Designing a minibinder against a Legionellales serine aminopeptidase domain

The target is a protein from the bacterial order Legionellales that contains a serine aminopeptidase S33 domain. The sequence used here may represent just one domain of the full protein.

Target sequence: MQIIEQLAIPGEHPLSLQGIIGKLEAVLTVPDQNNTEFFAFLGHPHSLQGGTMNNKVVTTLARVFKELGIPSLRFNFRGVGQSEGSYDAGQGESEDMLVLARELQEEQPEKKLIFAGFSFGSYVAYRAAAQAHAHLLITIAPPIHHYNYHEFNPAPFPWVVVQGDDDEVVPPALVFDFAAQLHPEVPVIRFASTSHFFHGKLIELKTKLIEYITSQVVL

The binder is a helical minibinder of 67 residues, and it starts from this sequence: MSLEGIAYENFKEFIKGKEIKNMIDAFEYAKEWFEKYGEKYKNDERYKDIDVDDLILFVFLKYWYEQ

Computed backbone of the complex, before any changes:
Amino acid sequence: MQIIEQLAIPGEHPLSLQGIIGKLEAVLTVPDQNNTEFFAFLGHPHSLQGGTMNNKVVTTLARVFKELGIPSLRFNFRGVGQSEGSYDAGQGESEDMLVLARELQEEQPEKKLIFAGFSFGSYVAYRAAAQAHAHLLITIAPPIHHYNYHEFNPAPFPWVVVQGDDDEVVPPALVFDFAAQLHPEVPVIRFASTSHFFHGKLIELKTKLIEYITSQVVL
Amino acid sequence: MSLEGIAYENFKEFIKGKEIKNMIDAFEYAKEWFEKYGEKYKNDERYKDIDVDDLILFVFLKYWYEQ
């Protein structure tokens, strides 16, 4: 598996990975001080409009994990960039993420998997995490009014939501109510004066996520 | 009003009177809008930290979810 071959080499590694229906364009980020216990999969926003693995929220997630010593994979979903196939509304995209995660765990059974995503990519990450033995799920600005985050029982655990208070795409009140109704209740990291794309807030996003993960999640 | 919200108001004016039947139409108009007005936003220092793809995606998603 190409991912395992590159895990010893710090840096960003462009990869062409095999998804369920075709090749997937990807970037593996390997930190200088690699914690080989964990691995993170990152989902990007809406595929139809040029949402790609290079979206700034997604690359901020890659920097979060790099600073934590955790290698991460971001990939263009099917039909995006050089990735083969076509948009599948979160089903095929999450199946591609899941097959990559399962291949990694077949080679390294003790690997603890983290799933994270932004907007549409958070739904892809949710679906993959719910069907894997996920160590952590991070969903940033989850469109819970458009996608079904109740599809799987039990819900992924542990799970953290990140939400801007001024998000005009994903209504914050609906996200807060959603998180409060889950069992166990899902914590929400709130961002004051923050829009859907975290404009002007990316450094703070990185800092708060690192603080949360190191203080609340066993790494 | 957010910087993205200001752009969205311009997008709403751009699509006034246009026929939008489905999600793909809405996305194509968001791209068309940005082809026409994107240079305005690229040259505005307030928008320097906003990725072009995010702005197209923002106006598209906000419009579509409001339908």

The site on the target is made almost entirely of loops. One stretch supplies Pro45, His46, Leu48 and Gln49, with Lys56 in a helix just beyond. Others bring Pro143, His145, His146 and Tyr147, the pair Glu168 and Val169, and a run that includes Ser195, Phe197 and His199.

All the structures and binding outcomes here come from computation, and none has been measured. Each candidate is made from the incumbent, the best design so far, and compared with it.

The first candidate is Ser2Thr, and predicted binding is essentially unchanged. The binder's Ser2 sits in the loop ahead of its first helix and forms a hydrogen bond with the target's Glu168. Threonine also carries a hydroxyl, but the calculation cannot settle on a reliable pose for this variant, so there is no telling whether the bond survives. The starting design remains the incumbent.

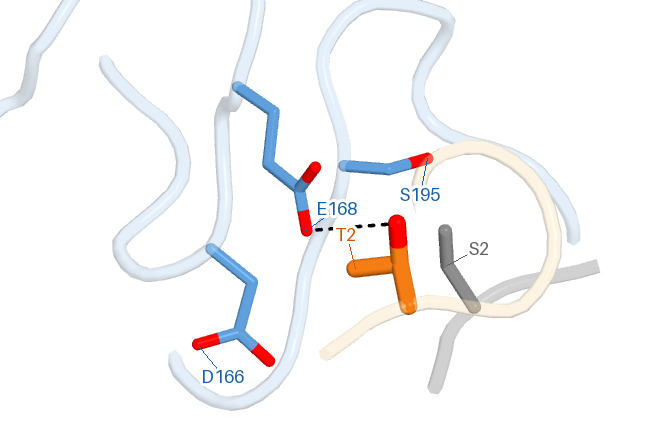
Ser2Thr near the target's Asp166, Glu168 and Ser195, with the old side chain in gray, the new one in orange and target residues in blue. Dashes in these pictures mark polar contacts in a single prediction; the text counts only contacts that most of the models share.

Gly5Arg, in the binder's first helix, is favored by the calculation. Glycine only grazes the target's Glu168, whereas the long, positively charged arginine forms a salt bridge with it. Elsewhere, the binder's Asp54 gains a hydrogen bond to the target's His199, and its Phe60 comes up against the target's Leu48. The charge pair is a plausible source of the gain in this design, though those other contacts may contribute. Arg5 joins the incumbent.

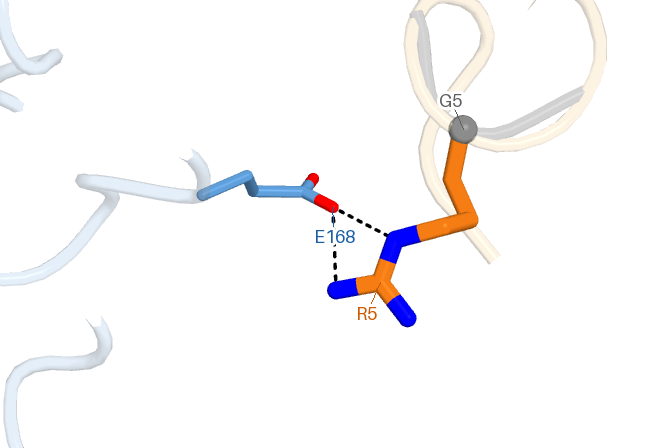
Gly5Arg beside the target's Glu168, with the old binder laid onto the new pose.

Phe27Ala, in the second helix, improves predicted binding by a wide margin. Both phenylalanine and alanine touch the target's Leu48, but with alanine the binder's backbone also forms a hydrogen bond to the target's Gln49. Further off, the binder's Glu4 and Ile50 reach the target's His199, and its Asp54 bonds to the target's Asn55, while Leu61, Trp64 and Tyr65 in the binder's third helix each give up a contact. Such scattered changes suggest that removing the ring lets the whole binder settle differently. Ala27 is carried forward.

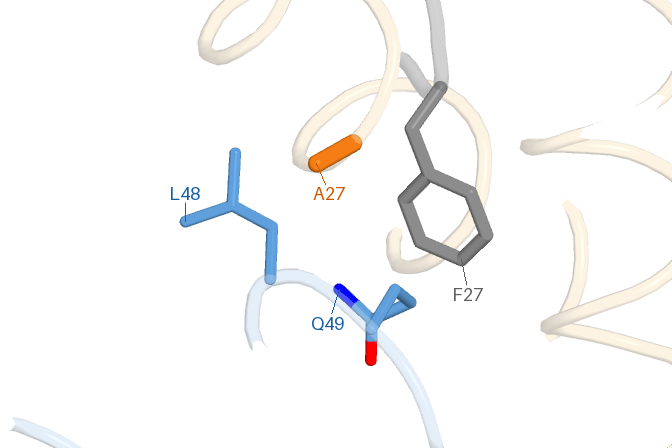
Phe27Ala with the target's Leu48 and Gln49.

With Ile56Ala, in the third helix, the candidate scores about level with the incumbent. The binder's residue 56 rests against the target's Gln49 with either side chain. The binder's Ala30 picks up a contact with Gln49 too, but its Ala27 loses the backbone hydrogen bond and its Phe60 loses touch with the target's Leu48. Gains and losses may simply cancel, and the swap is not kept.

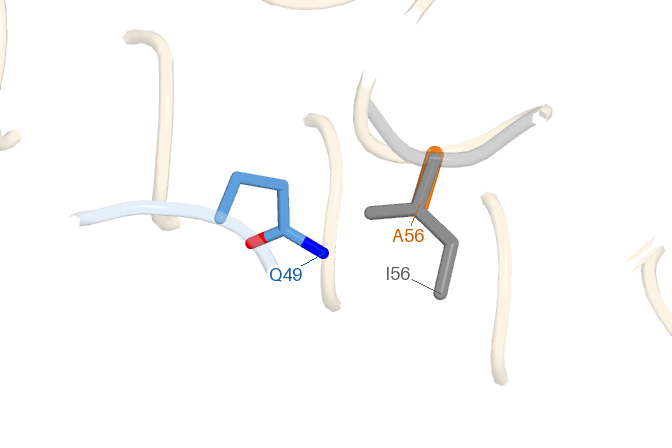
Ile56Ala next to the target's Gln49.

Asp54Thr, also in the third helix, is strongly disfavored by the calculation. The binder's aspartate forms hydrogen bonds with the target's Asn55 and His199 and lies against Phe197. Threonine, which is uncharged and branches close to the backbone, touches Phe197 and His199 but makes neither bond. The binder's Ala27 and Phe60 also come away from the target's Leu48. Losing polar and hydrophobic contacts together could account for the drop in this setting, and the incumbent stays as it is.

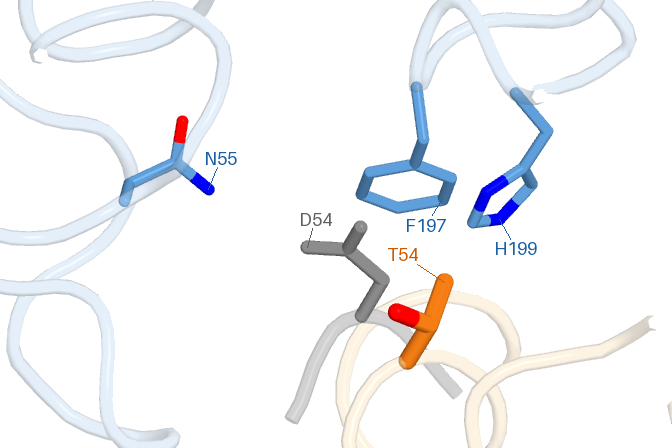
Asp54Thr among the target's Asn55, Phe197 and His199.

The double swap Arg5Gly/Asp54Thr scores above the incumbent. Returning to glycine gives up the salt bridge with the target's Glu168, and threonine again trades its predecessor's hydrogen bonds for simple contact with the target's Phe197 and His199. The binder's Ala27 now leans on the target's Gln49. Its Glu4 gains a hydrogen bond to the target's Ser195, although this comes with an approach to the like charge of Glu168.

This candidate differs from the previous one only at position 5, so alongside Thr54, glycine is computed to be far better than arginine. Perhaps arginine holds the binder in a position that suits Asp54 but not Thr54. Whether threonine itself helps is unknown, because Arg5Gly is not tried alone on this incumbent. Both swaps are carried forward.

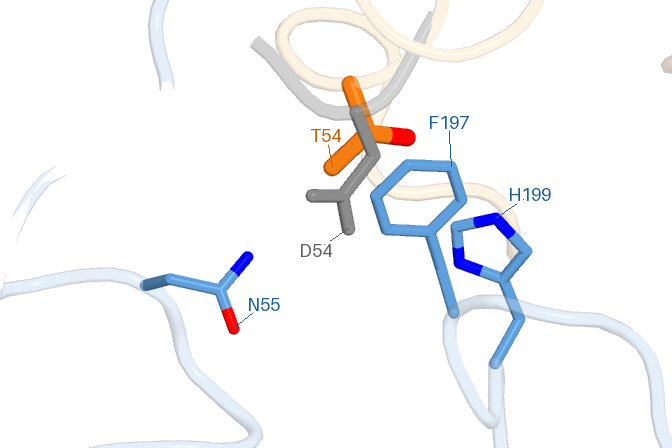
Asp54Thr as it appears in the double swap, with the target's Asn55, Phe197 and His199.

Phe60Ile is expected to hurt binding badly. From the binder's third helix, the phenylalanine ring spans the target's His46, Leu48 and Gln49, while isoleucine keeps no lasting contact with the target. The binder's Glu4 also loses its hydrogen bonds to the target's Ser195 and His199, and a new contact between the binder's Trp64 and the target's His146 does not make up the difference. Hydrophobicity alone seems insufficient here, with the reach and flat face of the ring likely to matter. Phe60 stays.

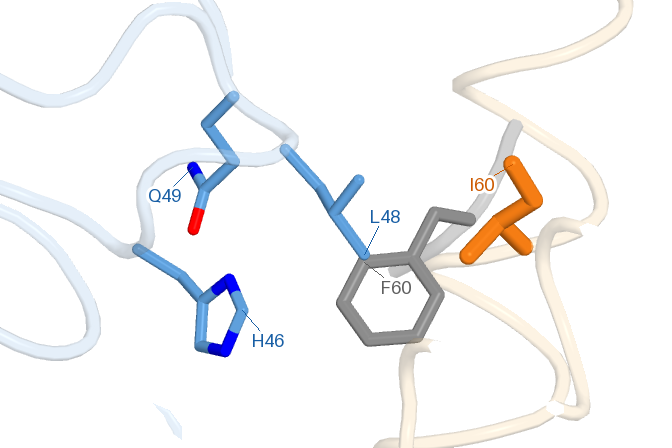
Phe60Ile facing the target's His46, Leu48 and Gln49.

Asp51Gly, in the loop before the binder's third helix, sharply reduces predicted binding. The aspartate lies along the target's Lys56 and forms a salt bridge with it, while its backbone makes a hydrogen bond to the target's His199. Glycine holds none of these steadily, and the binder's Glu4 again loses its bonds. Since even the backbone interaction goes, glycine may be loosening the loop as well as removing a side chain. The incumbent keeps Asp51.

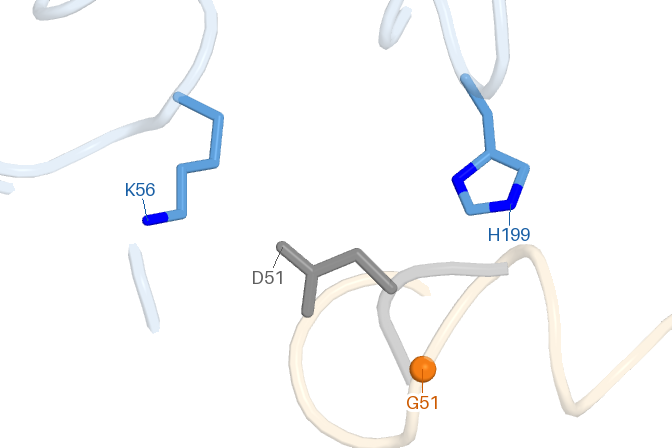
Asp51Gly with the target's Lys56 and His199.

Ile56Ala returns, now on the incumbent carrying Gly5 and Thr54, and is computed to be favorable. Alanine touches the target's Gln49 just as isoleucine does, and the only other change is that the binder's Ala27 loses its contact with Gln49. These contacts do not explain the gain. Alanine's strong preference for helices might play a part, but the earlier neutral result shows that any benefit depends on the rest of the binder. Ala56 enters the incumbent.

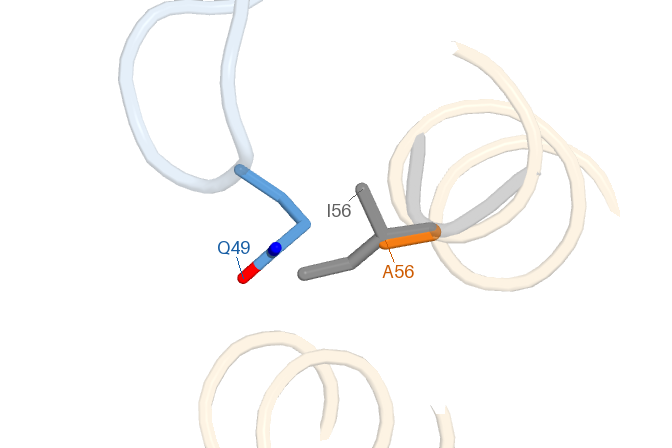
Ile56Ala beside the target's Gln49, in the design with Gly5 and Thr54.

Ala27Leu scores far below the incumbent. Leucine still meets the target's Leu48, and the binder gains contacts through Lys31, Leu61 and Trp64. However, its Met23 leaves Leu48, and its Glu4 no longer bonds to the target's Ser195 and His199. This partly reverses the changes seen with Phe27Ala. With both phenylalanine and leucine faring much worse than alanine, the likely lesson is that bulk here shifts the binder into a poorer fit. Ala27 is retained.

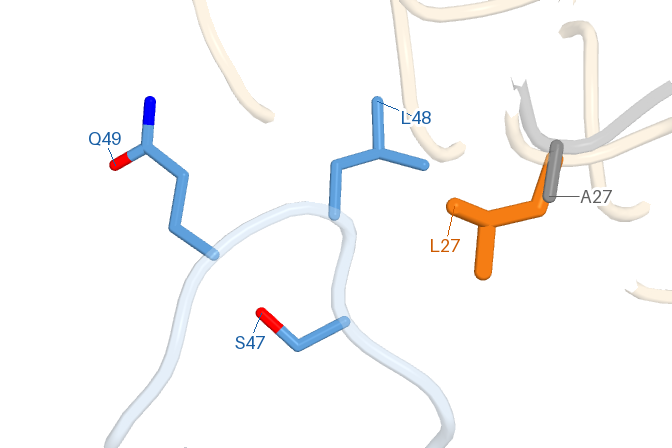
Ala27Leu against the target's Ser47, Leu48 and Gln49.

Tyr65Asp, near the end of the third helix, is computed to be unfavorable. The binder's tyrosine nestles among the target's Pro143, His145, His146, Tyr147 and Val169 and forms a hydrogen bond with Tyr147. Aspartate bonds to both histidines but leaves the rest of the patch uncovered. Those bonds, and a new contact between the binder's Ala30 and the target's Gln49, apparently cannot replace a broad aromatic surface. Tyr65 stays.

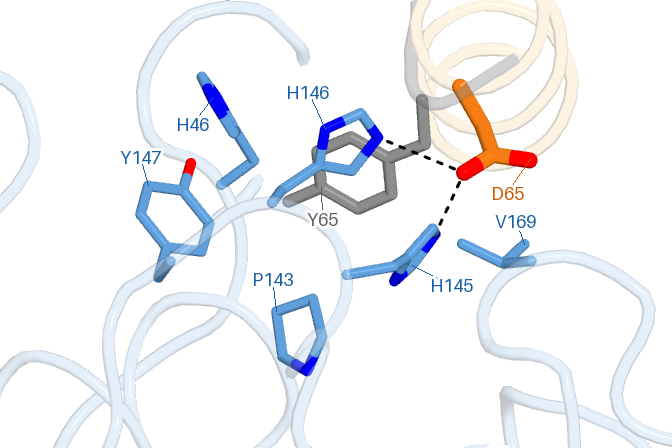
Tyr65Asp with the target's His46, Pro143, His145, His146, Tyr147 and Val169.

Asp51Glu leaves predicted binding about where it was. Glutamate is one carbon longer, yet it preserves the contact and salt bridge with the target's Lys56 and the backbone hydrogen bond to the target's His199. The binder's Ala30 also touches the target's Gln49. The flexible lysine can probably accommodate either length of acid, and the incumbent is unchanged.

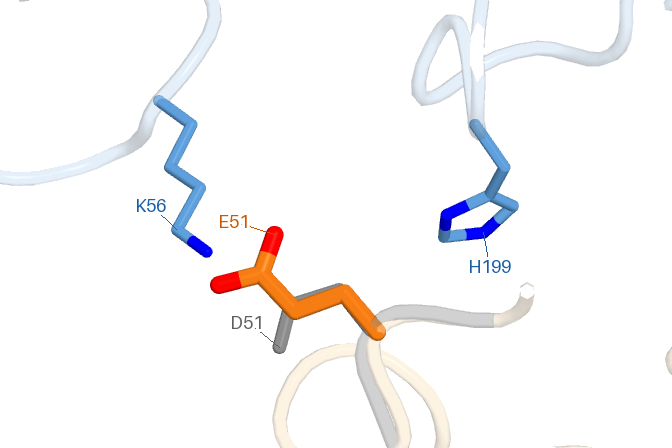
Asp51Glu alongside the target's Lys56 and His199.

Phe58Arg is heavily disfavored by the calculation. The phenylalanine, on the binder's third helix, sits against the target's Glu168, Val169 and Phe197. Arginine might in principle pair with Glu168, but the variant yields no trustworthy pose from which to read contacts. A reasonable inference is that Val169 and Phe197 need a hydrophobic partner and tolerate a charged group poorly. Phe58 is kept.

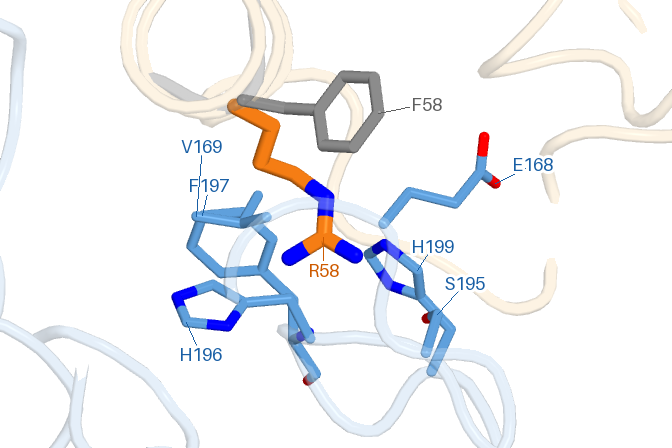
Phe58Arg near the target's Glu168, Val169, Ser195, His196, Phe197 and His199, with the variant laid onto the earlier design's pose.

Asp51Gln is computed to be roughly neutral. Glutamine cannot form the salt bridge, but it still lies along the target's Lys56 and keeps the backbone hydrogen bond to the target's His199. It also rests against His199 and adds hydrogen bonds to that residue and to the backbone of the target's Phe197. Negative charge therefore looks dispensable here, at least when other polar contacts take its place. Asp51 remains in the incumbent.

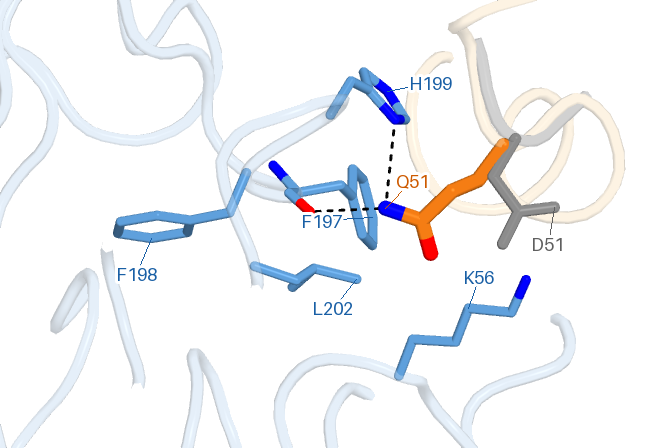
Asp51Gln with the target's Lys56, Phe197, Phe198, His199 and Leu202.

For Lys62Arg, in the third helix, predicted binding is little changed. The binder's lysine forms a hydrogen bond to the backbone of the target's Glu168, while arginine lies against that residue and forms a salt bridge with its side chain. One polar interaction seems to substitute for another, and the swap is not adopted.

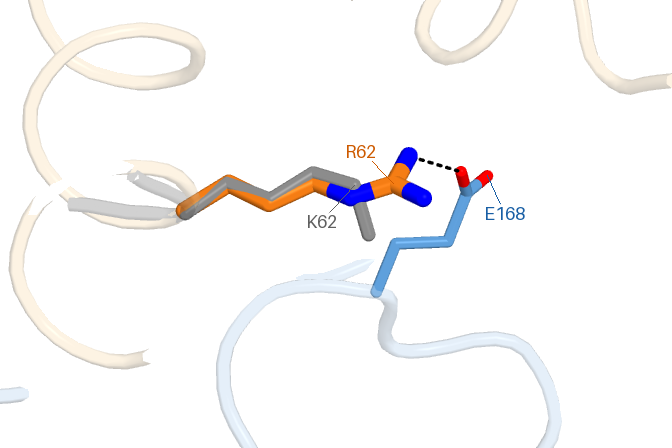
Lys62Arg next to the target's Glu168.

The best design overall is Phe27Ala/Asp54Thr/Ile56Ala, with position 5 back at its original glycine. Its predicted binding is far better than that of the start, and its interface is modelled with confidence.

Final sequence: MSLEGIAYENFKEFIKGKEIKNMIDAAEYAKEWFEKYGEKYKNDERYKDIDVDTLALFVFLKYWYEQ

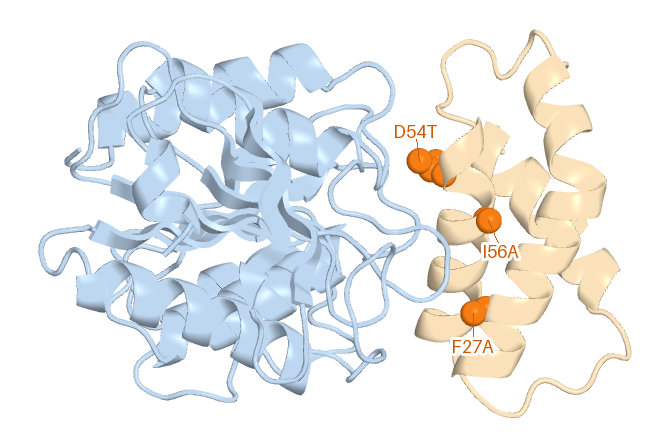
The whole final complex, with the target in pale blue, the binder in pale orange and the side chains that differ from the start as orange spheres.

Against this target, the predictions favor an interface carried by aromatic side chains on the binder's third helix. Phe58 covers the target's Val169 and Phe197, Phe60 meets His46 and Gln49, and Tyr65 occupies the patch from Pro143 to Tyr147. The binder's Leu57 and Leu61 add hydrophobic contact between them, though neither is varied. The calculations also prefer a small residue at binder position 27, facing the target's Leu48, and a polar side chain at position 51 that reaches the target's Lys56 while the backbone bonds to His199. Aspartate, glutamate and glutamine all serve there, and lysine and arginine do about equally well at position 62.

The predictions argue against bulk at binder position 27, glycine at 51, arginine at 58, isoleucine at 60 and aspartate at 65. Salt bridges to the target's Glu168 bring no dependable computed gain. Binder positions 5, 54 and 56 are best judged together: Thr54 is favored with Gly5 but not with Arg5, and Ala56 is expected to help only once Gly5 and Thr54 are in place.